# Design review: a minibinder against a PucR helix-turn-helix domain protein

The target was the PucR C-terminal helix-turn-helix domain-containing protein from Mycobacteriaceae.

Target sequence: MENTDGSHSGLAEYRAVRDFSPWLSMSPDAAAAVVDQLLGPLQRYDAERGSELLRSLQTYLEQDRSVARAAHALAIHPHTLRYRLDRVADLTGKDLTHTRDVAEFWWAIQALRLPP

Starting binder sequence: NDKDEKIEETIEKIIFVLEMAKEYFREAILFLEIAKDAYEYVKNTEDMDPEEREEILKEIEEDMKQVIKNAKEHYKFFKKKLERYFKELEELLQ

Predicted starting complex, target first:
């Protein structure tokens, strides 16, 4: 047990990999349902308001969560992007500073982009 | 022309799905390798409480079974999408 305590143990590594790969624990149908639950609020808000929350979130994640690079890619001011990301967090109940929430958003956006 | 744009779009769909499938199965392989190593480590740890050891082994085993089941379903899912796109591309190229 001595060399299995702490961050280097095989059991700890196993549990970390499990926690960062949520899509491995879901079927494609279950994953589609999670995508609808997670991203549906953003899609509806964008449709109702003519806003770009989902595109803004996608660009932010594609730019490695750089507000400056994502705002530039979207041709908007960084303050506008920060406002949109706050709305994303409010509408989804997620926290974009948490790695697990970011990973969930990333996989959900990739699944949503799958062509029919 | 419009046909050339459609061909390019179909190729982009194929590439996107292949890249997603590649990443999915790479993660599944990594998980199974690490799970196997963790299972063998715990199985061979004699100074661990026996009830704790058995509980951890069962946890790892159930997780591996679930990942394998989901990997099979994802393989079918990706295959079905790719078969459709390949057919679309074949029709555009004739």
């Amino acid at each position: 047990m001595e060399n299995t305590d702490g961050s280097h143990s095989g059991l700890a590594e196993y549990r970390a990999v499990r926690d960062f790969s949520p899509w491995l624990s879901m079927s494609p149908d279950a994953a589609a349902a999670v995508v609808d639950q997670l991203l549906g609020p953003l899609q509806r808000y964008d449709a109702e308001r003519g806003s770009e929350l989902l595109r803004s979130l996608q660009t932010y994640l594609e730019q490695d969560r750089s507000v400056a690079r994502a705002a530039h890619a979207l041709a908007i001011h960084p303050h506008t992007l920060r406002y949109r990301l706050d709305r994303v967090a409010d509408l989804t109940g997620k926290d974009l500073t948490h790695t697990r929430d970011v990973a969930e958003f990333w996989w959900a956006i990739q699944a949503l982009r799958l062509p029919p | 022309n419009d046909k050339d744009e459609k061909i390019e779009e179909t190729i982009e769909k194929i590439i996107f799905v292949l890249e997603m499938a590649k990443e999915y199965f790479r993660e599944a392989i990594l998980f199974l390798e690490i799970a196997k190593d963790a299972y063998e480590y715990v199985k061979n740890t004699e100074d661990m409480d026996p009830e704790e050891r058995e509980e951890i082994l069962k946890e790892i085993e159930e997780d591996m079974k679930q990942v394998i089941k989901n990997a099979k379903e994802h393989y079918k899912f990706f295959k079905k999408k790719l078969e459709r796109y390949f057919k679309e591309l074949e029709e555009l190229l004739q």

Nothing was measured in the laboratory, so all structures and effects on binding are a model's predictions.

## H74->W

Binder H74, on helix 2, lay against target S27 and P28. The tryptophan mutant was predicted to bind more tightly than the starting design and became the current lead. W74 kept both contacts, reached target A31 and hydrogen-bonded to the backbone of target M26. The larger indole probably covered more surface while placing its NH near a backbone carbonyl.

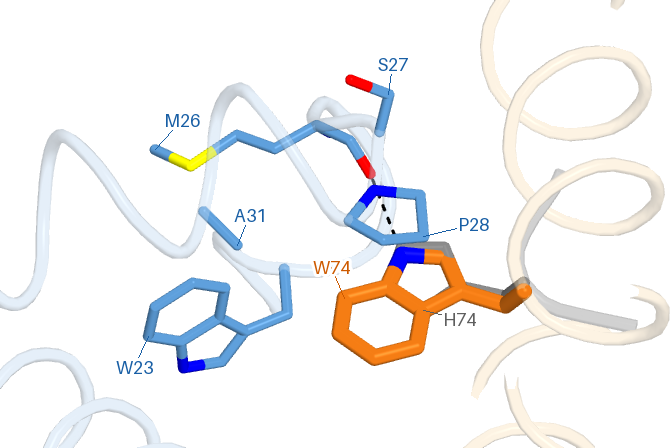
H74->W, with the old side chain in gray, the new one in orange, and target W23, M26, S27, P28 and A31 in blue. Each close-up shows one of several predicted models, with close polar atoms joined by dashes; the text counts only contacts that most of the models share.

## Y41->K and V67->A

Binder Y41 had no persistent target contact, while V67 rested on target L24. The pair was disfavored by the calculation and was dropped. K41 found no partner either, and A67 only grazed L24. Lost hydrophobic packing was a likely cause, although neither mutation was tried alone.

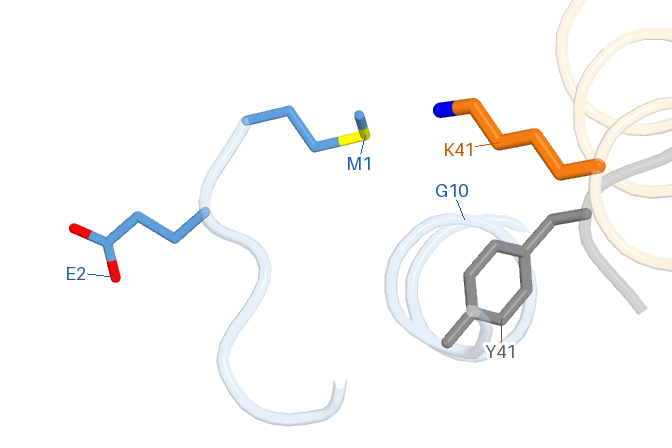
Y41->K, shown with target M1, E2 and G10.

## F31->M and R84->M

Binder F31 sat among target Y14, V17, R18 and L24, and binder R84 hydrogen-bonded to the backbone of target P116. This mutant was predicted to bind more weakly than the current lead and was set aside. M31 kept the same neighbors, whereas M84 lost the hydrogen bond. A flexible methionine may have filled the site less well than a flat ring, but the two effects were not separated.

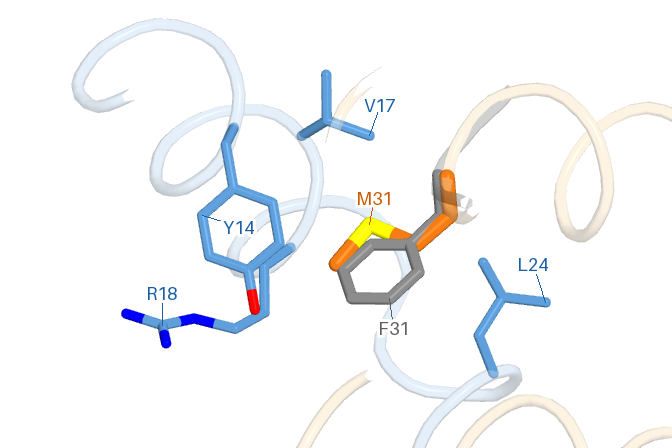
F31->M with target Y14, V17, R18 and L24.

## E23->I and Q66->R

Binder E23 leaned on target W107, and binder Q66 brushed target L24. Predicted binding was about the same, so the current lead stood. I23 added contact with target W106, while R66 only skimmed target L24 and S25. Both positions appeared peripheral.

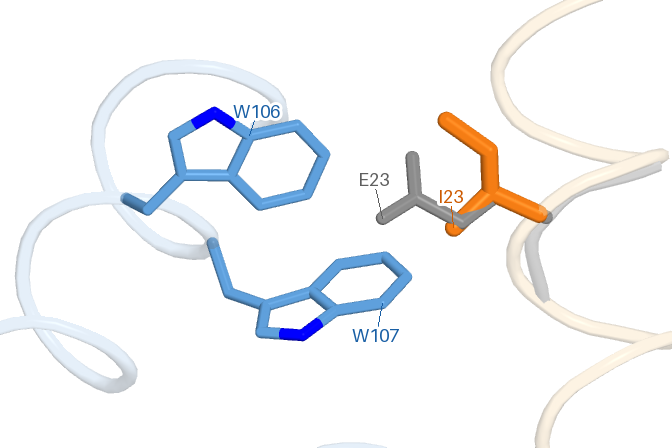
E23->I with target W106 and W107.

## E23->Y and I60->F

Binder E23 contacted target W107, and binder I60 met target Y14. Together the mutations were predicted to destabilize the complex, and neither was kept. Y23 traded W107 for target W23, F60 touched target L11 as well as Y14, and binder M20 and W74 also gained contact with W23. These mostly added contacts did not explain the result.

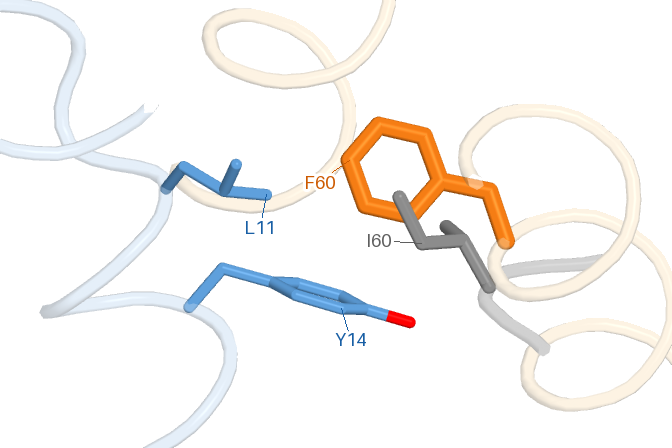
I60->F with target L11 and Y14.

## K6->E and V17->I

Binder K6 made no lasting contact, and binder V17 only just reached target L114 and P115. The calculation favored this mutant, which became the current lead. I17 settled against P115, while E6 stayed off the interface. The extra carbon of isoleucine plausibly closed a gap beside the proline ring, though the charge reversal could also have contributed.

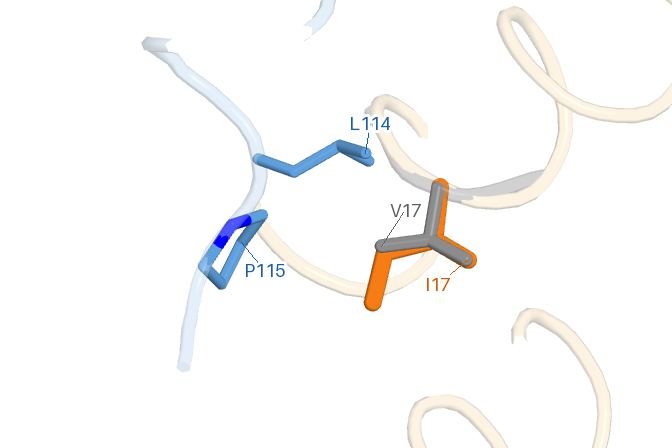
V17->I with target L114 and P115.

## Y41->Q, E59->Y and N70->I

In the current lead, Y41 touched target S7, and E59 formed salt bridges with target R15 and R18. Binder N70 hydrogen-bonded to the backbone of target L24 and S25 and lay against M26. The triple mutant was predicted to bind more tightly, and all three mutations were carried forward.

Q41 hydrogen-bonded to target S9 and the backbone of S7 and G10. Y59 gave up the salt bridges to rest on target Y14, and I70 ran along target L24 through S27. The new hydrogen bonds and packing apparently outweighed the polar contacts lost, but no single mutation could be credited.

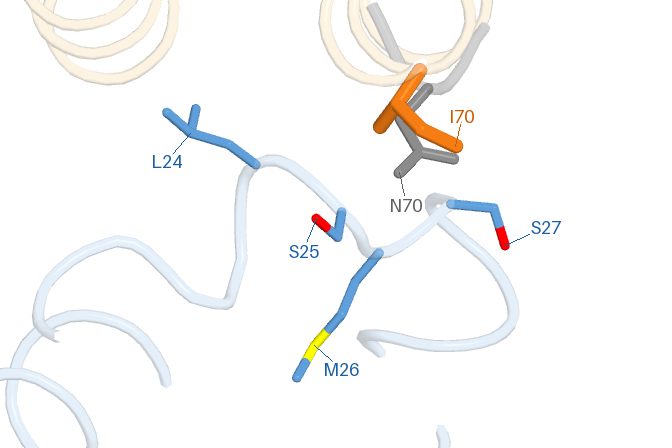
N70->I with target L24, S25, M26 and S27.

## F16->Y

Binder F16 lay across target Q110, R113 and L114. Adding a hydroxyl left predicted binding essentially unchanged, and F16 was retained. Y16 hydrogen-bonded to the side chain and backbone of Q110 and still met R113 and L114. The new bonds may only have repaid the cost of removing water from those polar groups.

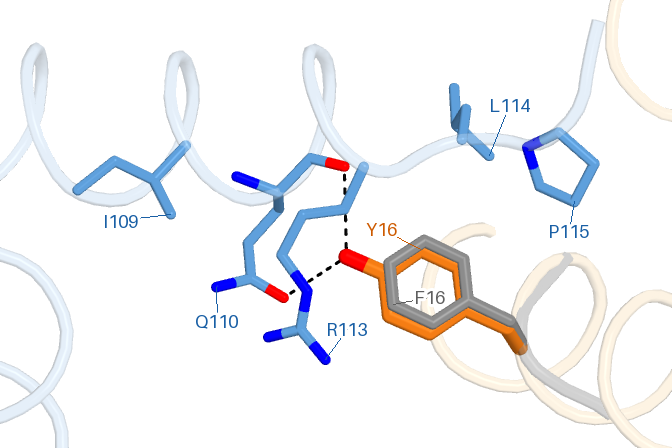
F16->Y with target I109, Q110, R113, L114 and P115.

## F16->H, M20->K and D63->E

Binder F16 touched target Q110, R113 and L114, and binder M20 nestled among target W107, Q110, A111 and L114. Binder D63 hydrogen-bonded to target Y14 and formed a salt bridge with target R18. This combination was predicted to bind far more weakly and was discarded.

K20 kept only L114 of its packing partners and brought a positive charge close to R113. E63 held the salt bridge but lost the bond to Y14, and H16 shifted onto target R113 and P115. Lysine in a largely nonpolar site beside an arginine was a likely liability, although the other mutations may have shared the blame.

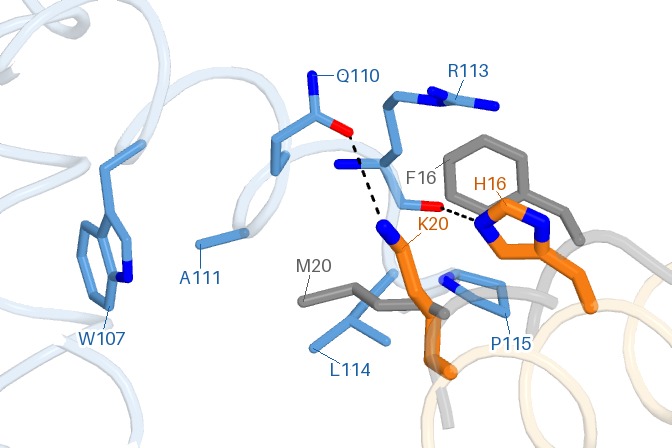
M20->K and F16->H with target W107, Q110, A111, R113, L114 and P115.

## M20->F and I70->A

Binder M20 occupied the patch formed by target W107, Q110, A111 and L114, while binder I70 followed target L24 through S27. The pair was predicted to stabilize the complex, and the mutant became the current lead.

F20 contacted Q110, A111 and L114, and A70 touched only target S25. Nearby, binder Y24 gained a hydrogen bond to the backbone of target L24, and binder E27 and V67 met target L24 and S25, respectively. The ring may have suited its patch better, or alanine may have let the helices settle closer; their shares were not resolved.

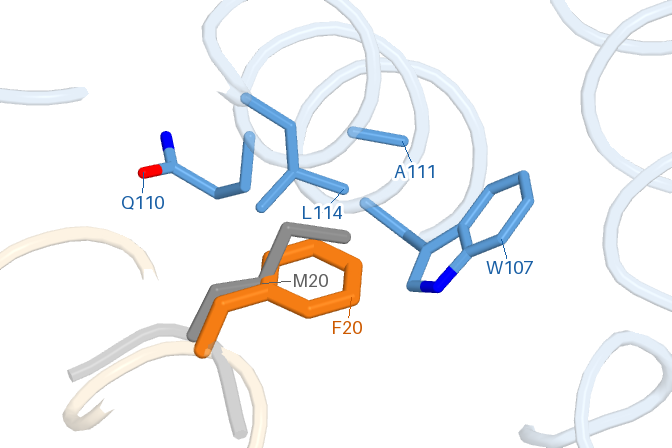
M20->F with target W107, Q110, A111 and L114.

## Y24->I and I56->K

Binder Y24 lay against target L24 and bonded to its backbone, and binder I56 touched target L11. The calculation disfavored the mutant, leaving the current lead in place. I24 contacted target W107 instead and could not make the hydrogen bond. K56 left L11 and sat near the positive charge of target R15. Either the lost contacts or the repulsion could have accounted for the decline.

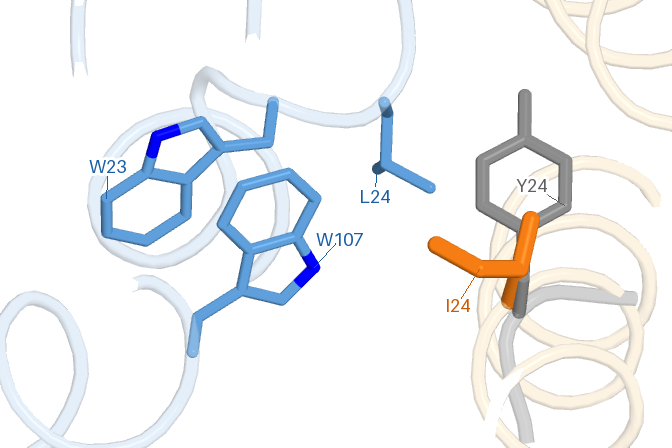
Y24->I with target W23, L24 and W107.

## F20->L and Y85->F

Binder F20 covered target Q110, A111 and L114. Binder Y85 rested on target P115 and hydrogen-bonded to the backbone of P116. The mutant was predicted to bind more weakly and was not kept. L20 no longer reached A111, and F85 retained P115 but lacked the hydroxyl for the bond. Each mutation removed a contact, and either loss may have mattered.

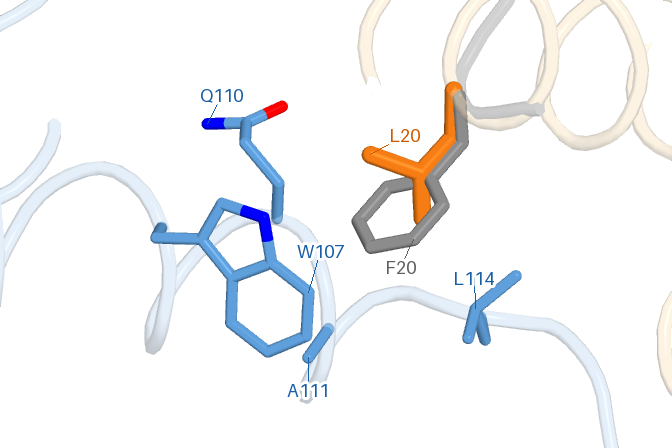
F20->L with target W107, Q110, A111 and L114.

## A70->G and F77->N

Binder A70 touched target S25, and binder F77 spanned target P28 and L114. These mutations were predicted to destabilize the complex greatly, and both were rejected. G70 made only glancing contact, N77 lost L114, and binder E27 let go of target W23 and L24. Asparagine probably removed a hydrophobic bridge between two target segments, while glycine may have loosened helix 2.

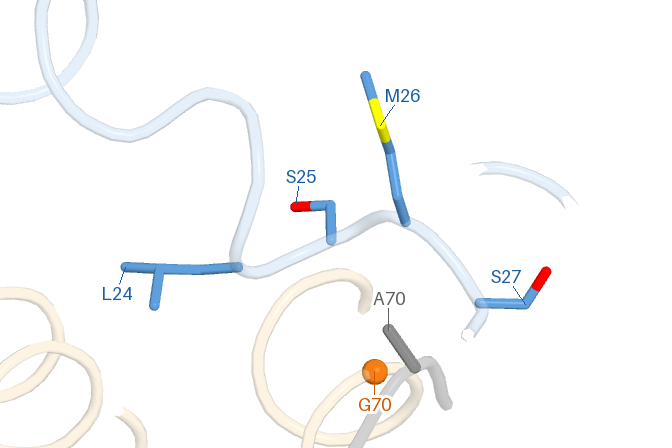
A70->G with target L24, S25, M26 and S27.

## R84->N

Binder R84 hydrogen-bonded to the backbone of target P116. The calculation was indifferent to its replacement, so the current lead stayed. N84 had no regular target partner, which suggested that this bond at the chain's end was worth little. It also pointed to F31->M as the likelier cost in its earlier pairing with R84->M.

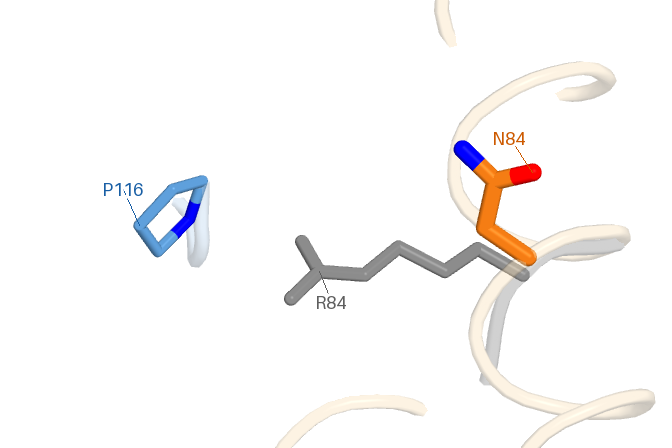
R84->N with target P116.

## Y59->E and K81->Y

Binder Y59 lay on target Y14, and binder K81 bonded to the backbone of target P115 and P116. The mutant was predicted to bind about as tightly as the current lead and was not adopted. E59 recovered its salt bridges with target R15 and R18, while Y81 leaned on P115 and bonded to the P116 backbone. Both positions seemed to accept alternative chemistry, although opposing effects could have canceled.

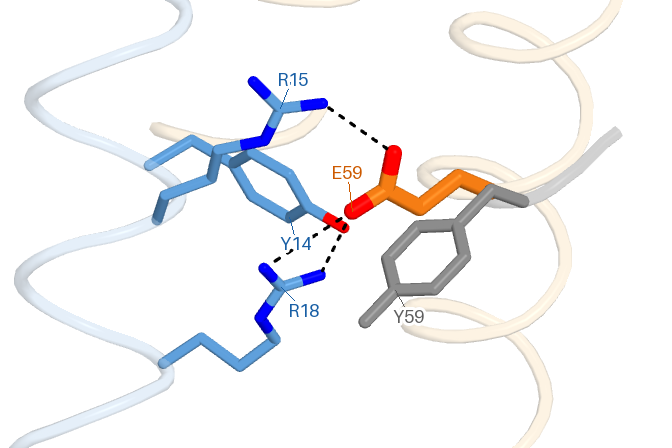
Y59->E with target Y14, R15 and R18.

## F16->W and R84->V

Binder F16 contacted target R113 and L114, and binder R84 held the backbone of target P116. The predicted stability of the complex hardly changed, and neither mutation was taken up. W16 added packing and a backbone hydrogen bond at target Q110, while V84 lost touch with the target. This agreed with the single mutants, in which neither bonding to Q110 nor releasing P116 had made a clear difference.

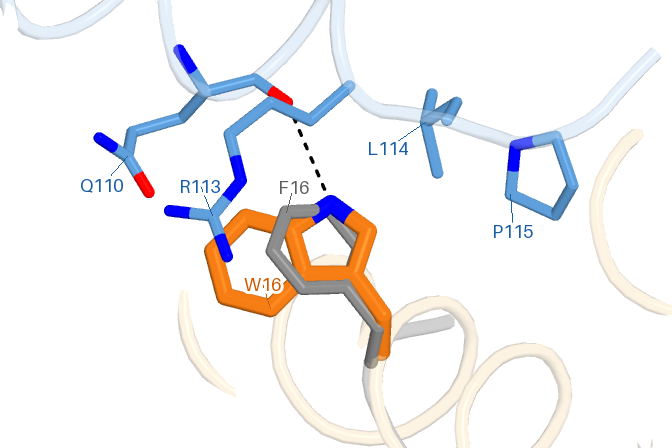
F16->W with target Q110, R113, L114 and P115.

## A28->R and F31->L

Binder A28 scarcely reached target L24, while binder F31 sat among target Y14, V17, R18 and L24. The calculation strongly disfavored the pair, and the current lead was retained. L31 lost target V17. R28 pressed against L24 and bonded to its backbone, while binder Y24 lost those same interactions and binder E27 lost its bond to target W23. Arginine may have displaced useful neighbors as leucine underfilled the phenylalanine site, but neither effect was isolated.

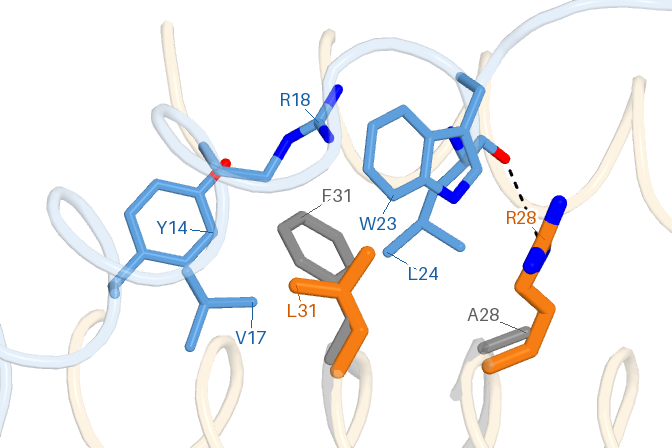
F31->L and A28->R with target Y14, V17, R18, W23 and L24.

## K6->E, V17->I, M20->F, Y41->Q, E59->Y, N70->A and H74->W together

The best design overall carried these seven mutations. It was predicted to bind far more tightly than the starting design, and its interface was modeled with confidence.

Final binder sequence: NDKDEEIEETIEKIIFILEFAKEYFREAILFLEIAKDAYEQVKNTEDMDPEEREEILKYIEEDMKQVIKAAKEWYKFFKKKLERYFKELEELLQ

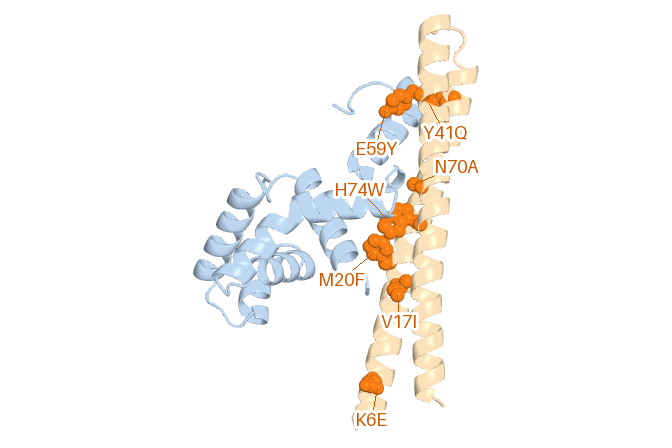
The final complex, with the target in pale blue, the binder in pale orange and the side chains that differ from the start as orange spheres.

## What this target wants from a binder

The predictions favored aromatic side chains over the target's nonpolar patches. The clearest case was binder W74, the only gain traced to a single mutation, which combined packing around target P28 with a backbone hydrogen bond. Mutants with several changes also supported phenylalanine at binder position 31 against target Y14, V17, R18 and L24, at position 20 against target A111 and L114, and at position 77 between target P28 and L114.

Around those rings, the favored designs placed binder I17, I56 and V67 against target P115, L11 and L24, respectively, and alanine sufficed at position 70. Polar support came from binder Y24, E27 and Q41, which bonded to target L24, W23 and G10, respectively, and from binder D63, which engaged target Y14 and R18. None of these positions was mutated alone. Binder position 16 accepted F, Y or W, position 84 did not need its hydrogen bond, and positions 59 and 81 tolerated a joint exchange.

The calculation disfavored mutants that put lysine near target R113 or R15, replaced phenylalanine at binder position 20, 31 or 77 with a nonaromatic residue, or included arginine at 28 or glycine at 70. Extra contacts did not by themselves improve predicted binding. Overall, the predictions favored keeping the aromatic anchors and the hydrogen bonds around them intact.